# Editing a minibinder against a Bacteroidota nucleotidyltransferase

The target is a nucleotidyltransferase from unclassified Bacteroidota.

Target sequence: MLNPDYRDMLSALSDAEAEYILVGAFALAVHGNPRSTGDIDILVRPTQQNADRVMKALRAFGAPLSDVALTDLVTTGTVIQFGVAPRRIDILTSVDGFDTWEEVLQDHLIANIDGLQVPVMGRKALIRNKSSVGRPQDLVDVAWLESQTDPD

Starting binder: MPLEIIVNGRLFILSNVREVPHDPEKGIFLAVEYIDEDGVKKRLTLFYDKESRKYYLRSEVVSAPDVQVNFELTKEEAEELEKILREGANQ

Predicted structure:
């Protein structure tokens, strides 16, 4: 069962028709690795149109926006963090291993999470992302993802 | 006179810049507070994140720390911003 704040954020993004992809440890969990995680990581498409949609979603969610600007959401390399540990929501405009939104989108799936149709980073994309980050835990995750493969 | 900087396309206009204490164990190498155009007290923090192996500038409202915006920087950008902000704090 998804944390209610996380579900509300994903629902708000979907209602606003924002283009987003679930990444990070929650994406790994969707693929069957049930590691517990504190934060949810959400990649958003860094375009003016999508930035407007993401801002609409954040307002509907009730996020504090006192220092968030639209330009933050159209520029790669931005990480907006809401809340306090251990349950923060991270909005990202880029991820390691990929130059563009379109590259990430090429390998994604749609998962049903608590009745929501959620775009999630695909298995090959997760391997690419975590290999690029390259910390010990990321490489353990890569090995796990590779061991789950049934070639299509 | 306000200091003006642009980071990742975002303009910051900083009045009354002053260096503030920071926790060196968090990878932080500079923190400043300033007053923005609307009279709001804000903090900018330059840090190196060991997990991502990247430099960042973090922006936050001092009175409302439940949202933080982090801008990825190159090492060169972080060093230049450190110099600019330290110089501004010495005014």

All structures and binding effects described here are computed predictions, not measurements.

## Step 1: E77R

The binder is modified through E77R, and its predicted affinity for the target holds about steady. Binder position 77 lies in the helix, where neither glutamate nor arginine keeps up a contact with the target, which may be why a charge reversal matters so little. Elsewhere, binder Q68 gains a hydrogen bond to target R88, and binder N8 stops resting against target T75. The starting design remains the running best.

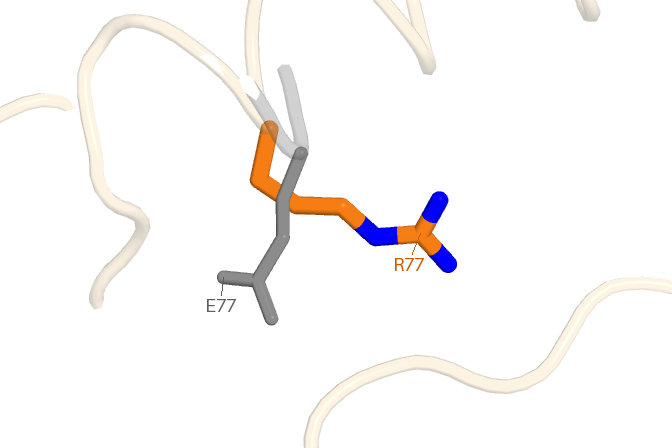
E77R, with the old side chain in gray and the new one in orange; target residues are blue in close-ups, but none is near enough to appear here. Only one of the repeated predictions is pictured each time, with dashes for its possible hydrogen bonds; the discussion ignores those that don't recur across predictions.

## Step 2: K42H and Q68L

Together, K42H and Q68L weaken predicted binding. Binder K42, on strand 4, lies against target D67 and forms a salt bridge with it, whereas the shorter, mostly neutral histidine only grazes that residue. On binder strand 6, L68 keeps the backbone hydrogen bond that Q68 makes with target Q81. The lost salt bridge is the likelier cause, though neither edit is tested alone. Both are dropped.

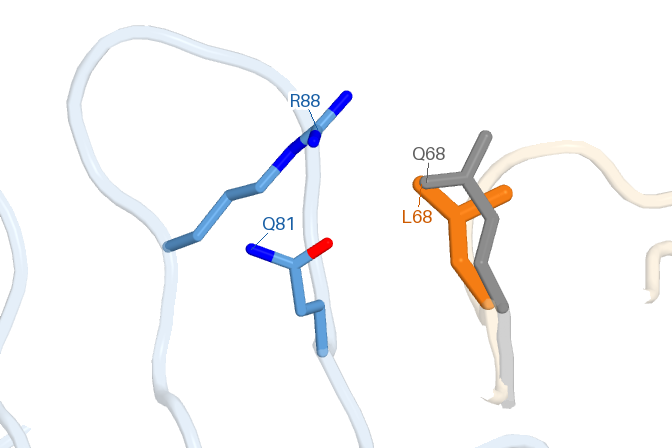
Q68L, shown with target Q81 and R88.

## Step 3: E60F

The E60F variant is predicted to be far less able to bind the target. Binder E60, on strand 5, makes only a glancing contact with target D67. With phenylalanine there, the complex cannot be modelled reliably, so there are no new contacts to compare. A bulky ring may disturb how this strand sits, but the old contact does not explain so large a loss. The running best keeps E60.

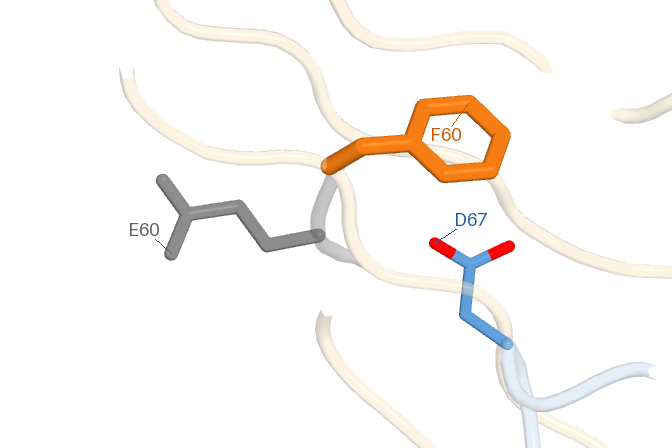
E60F, laid onto the earlier design's pose, with target D67.

## Step 4: N70S and E72R

N70S with E72R is expected to impair binding. Both sit on binder strand 6, which pairs with a target strand. Binder N70 shares a backbone hydrogen bond with target V79, while its side chain rests on that residue and hydrogen-bonds to both its backbone and target Q81. Serine retains only the bond between backbones. Binder R72, like E72, lies against target G77 and keeps the backbone bond to it. This points to serine's shorter reach, although the charge reversal may contribute. Neither edit is kept.

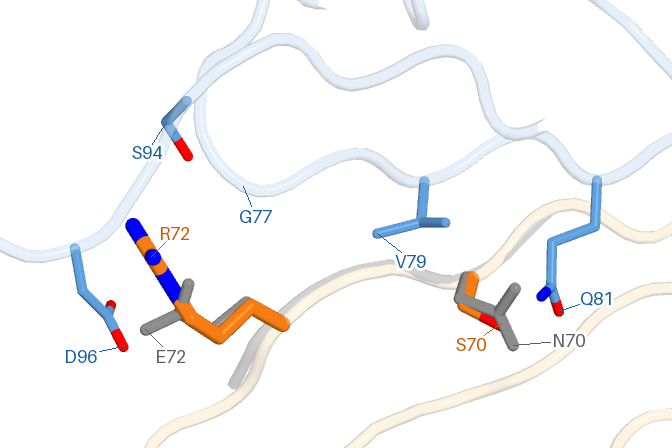
N70S and E72R, shown with target G77, V79, Q81, S94 and D96.

## Step 5: K54H

With K54H, predicted binding goes up. On binder strand 5, K54 forms a salt bridge with target D96, a loop residue. Histidine replaces this with a hydrogen bond and also settles against the aspartate. A compact polar ring plausibly fits here better than a long, flexible lysine, even without a full charge. K54H joins the running best.

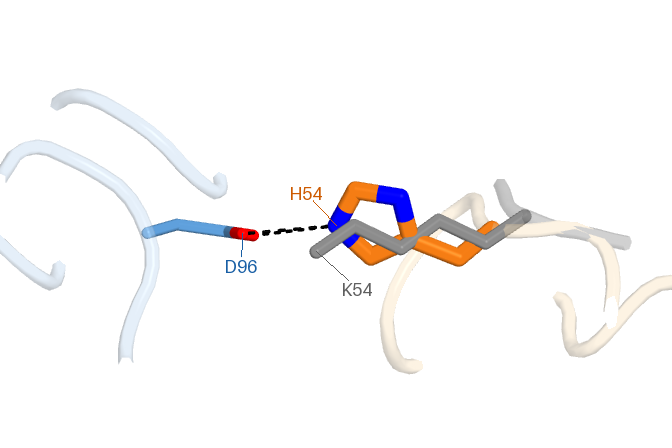
K54H, shown with target D96.

## Step 6: Q68H and N70D

Taken as a pair, Q68H and N70D appear to disfavor binding in the prediction. Binder H68 keeps the backbone bond to target Q81 and adds a further hydrogen bond and close contact with it. Binder D70 keeps only its backbone pairing with target V79, losing the other links to target V79 and Q81. Aspartate resembles asparagine in size but lacks its amide hydrogen-bond donor, and that loss may outweigh the new contacts of H68. Both edits are dropped.

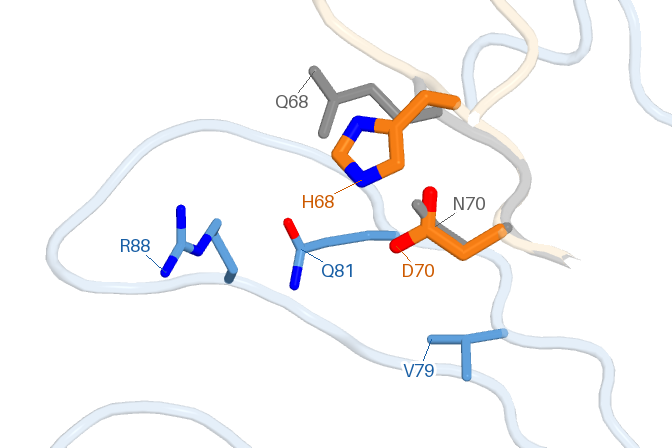
N70D and Q68H, shown with target V79, Q81 and R88.

## Step 7: A64E and F71L

The binder is modified through A64E and F71L, and its computed affinity rises. In a binder loop, A64 only brushes target S66, while the longer glutamate hydrogen-bonds to it. On binder strand 6, F71 lies against target D72, whereas leucine meets T78 in the target strand. Two contacts are lost elsewhere: binder V61 with target S66, and binder D66 with target P64. The gain could come from the new hydrogen bond, the leucine's fit or both. Both edits join K54H in the running best.

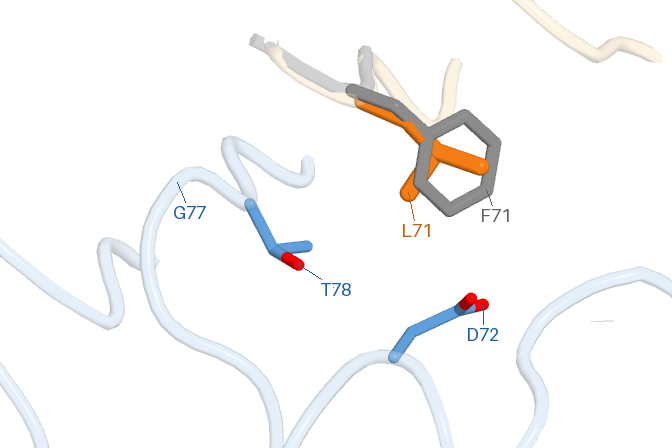
F71L, shown with target D72, G77 and T78.

## Step 8: R86K

R86K has essentially no effect on predicted binding. The swap preserves a positive charge in the binder helix, and neither side chain makes a lasting contact with the target. The edit is not carried forward.

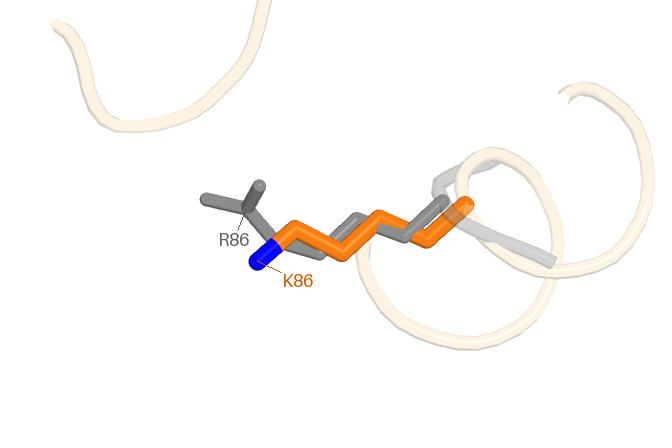
R86K, with no target residue near enough to draw.

## Step 9: I6F and E51D

The variant with I6F and E51D is predicted to be about as able to bind as the running best. Binder position 6, on strand 1, has no consistent target contact with either side chain. In the running best, binder loop residue E51 simply leans on target R135. Aspartate keeps that contact and adds a salt bridge and a backbone hydrogen bond, and binder N8 again rests on target T75. The extra contacts bring no clear gain, so they do not explain the result. Neither edit is kept.

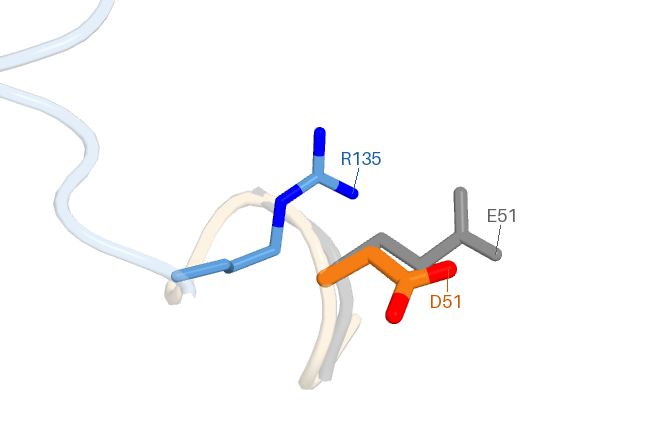
E51D, shown with target R135.

## Step 10: D66G

D66G is expected to make little or no difference to binding. Binder D66, in the loop before strand 6, shares a backbone hydrogen bond with target G83. Glycine makes the same bond, which suggests that the side chain is dispensable. The running best still keeps D66.

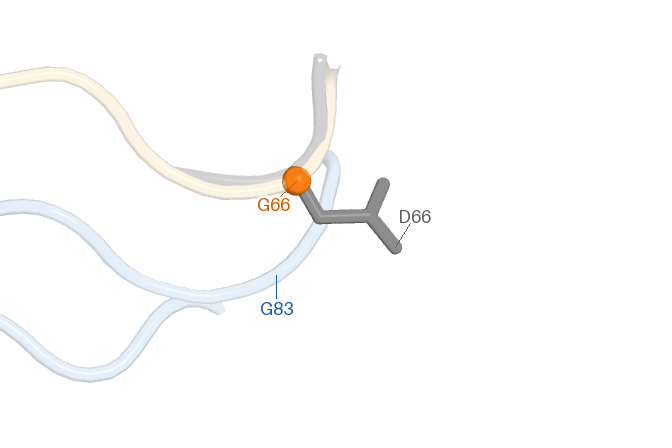
D66G, shown with target G83.

## Step 11: E60F

With E60F, now made on the updated running best, predicted binding goes sharply down. Here binder E60 makes a backbone hydrogen bond to target D67, and the variant again yields no trustworthy bound arrangement. Phenylalanine could in principle make a backbone bond too, so its bulk or the missing charge is the more likely problem. The edit is dropped.

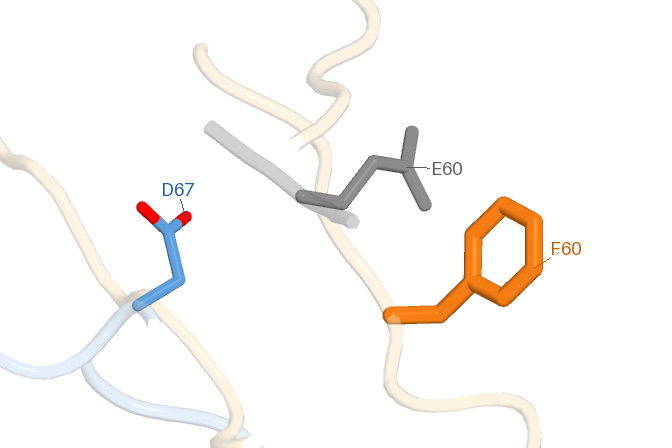
E60F, overlaid on the earlier design's pose, with target D67.

## Step 12: L30F and D66G

Taken together, L30F and D66G appear binding-neutral in the prediction. On binder strand 3, neither L30 nor F30 holds a contact with the target. Binder G66 preserves the backbone bond to target G83, as it does alone. The running best is unchanged.

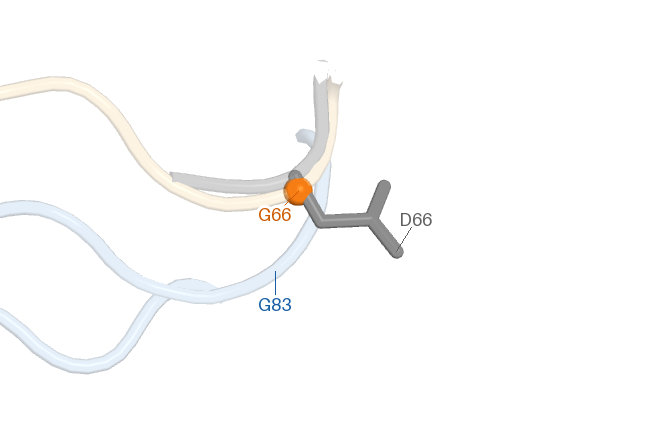
The D66G edit of this pair, with target G83.

## Step 13: D38E and D66G

The binder is modified through D38E and D66G, and its modelled affinity stays about level. D38E lengthens an acidic side chain in a binder loop, with no stable target contact before or after. The backbone bond from binder position 66 to target G83 again survives. Neither edit is carried forward.

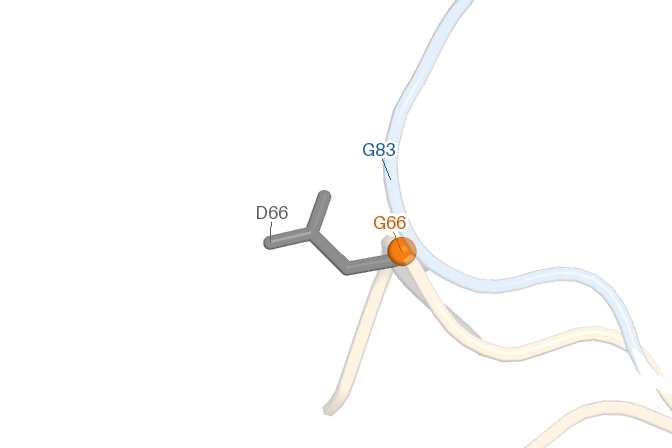
D66G, beside target G83.

## Step 14: G9Y and N70S

G9Y and N70S together weaken predicted binding. Binder loop position 9 only skims target T71, whether it holds glycine or tyrosine. Binder S70 again keeps the backbone pairing with target V79 but loses asparagine's other contacts with target V79 and Q81, while binder N8 regains its close contact with target T75. Every variant that replaces binder N70 fares worse, which suggests that its amide matters, though each carries a second edit. Both edits are dropped.

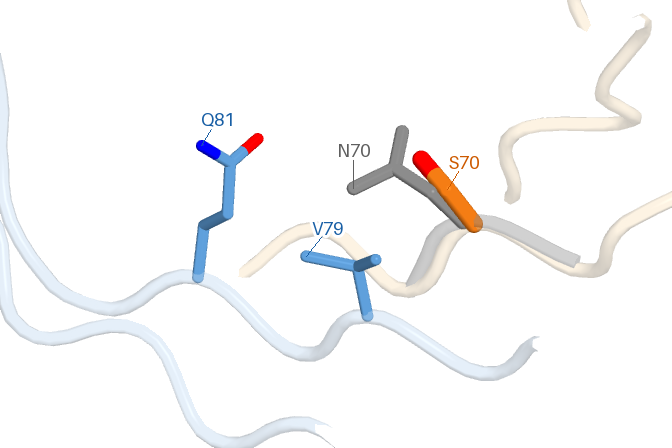
N70S, shown with target V79 and Q81.

## Step 15: V69F

V69F is predicted to leave the binder far less able to bind. On binder strand 6, V69 nestles among target V68, D72 and I80. The phenylalanine variant cannot be placed on the target with confidence. A likely reading is that this snug, largely nonpolar site has no room for a ring, which would push the paired strands apart. The running best keeps V69.

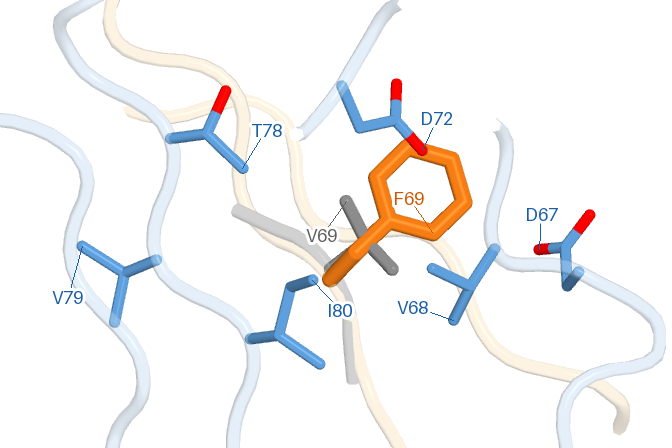
V69F, shown with target D67, V68, D72, T78, V79 and I80.

## Step 16: N16E

N16E is expected to make no appreciable difference to binding. It adds a negative charge to a binder loop, where neither residue engages the target consistently. The edit is not kept.

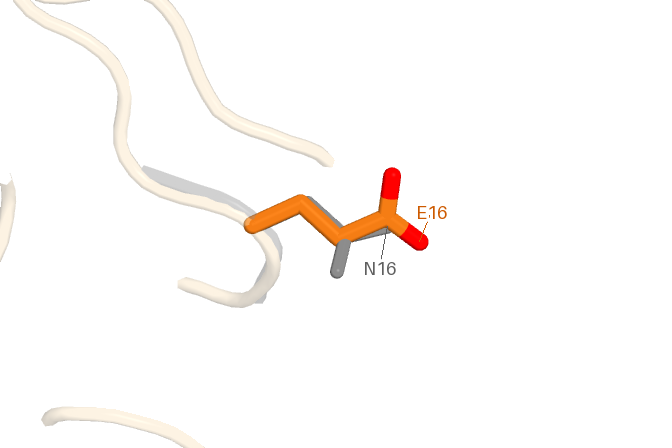
N16E, with no target residue close enough to show.

## The overall best design

The best design comes from step 7. It carries K54H, A64E and F71L and is predicted to bind better than the start.

Final binder: MPLEIIVNGRLFILSNVREVPHDPEKGIFLAVEYIDEDGVKKRLTLFYDKESRHYYLRSEVVSEPDVQVNLELTKEEAEELEKILREGANQ

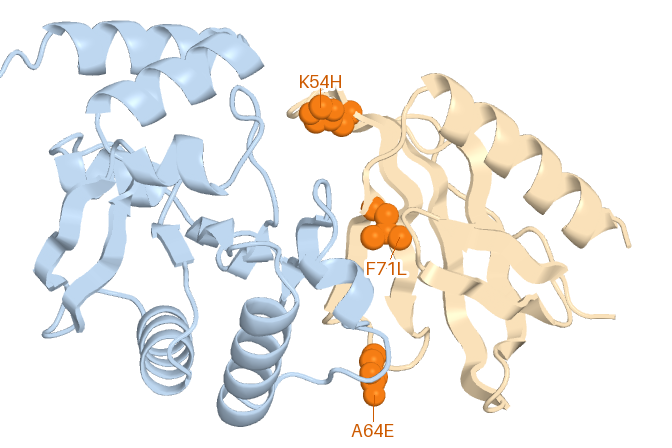
The final complex, with the target in pale blue, the binder in pale orange and the side chains that differ from the start as orange spheres.

## What this target wants from a binder

The predictions favor an interface built on strand pairing, with the backbones of binder positions 66, 68, 70 and 72 bonded to target G83, Q81, V79 and G77, respectively. Between them, modest nonpolar side chains fit: binder V67 against target P64 and F82, binder V69 against target V68, D72 and I80, and binder L71 against target T78. Asparagine appears preferred at binder position 70, where it reaches both target V79 and Q81.

Around this strand, the predictions favor polar partners for the target's acidic and polar residues. Binder R10 and K42 form salt bridges with target D67, R10 also pairs with target D72, and binder S59 and E60 add hydrogen bonds to target D67. Histidine is favored over lysine at binder position 54, facing target D96. Binder E64 reaches target S66, though its benefit is seen only together with L71.

The predictions argue most strongly against phenylalanine at binder positions 60 and 69. Paired edits also caution against replacing binder K42 with histidine, or N70 with serine or aspartate. Edits away from the interface, and removal of the side chain at binder position 66, leave predicted binding about the same.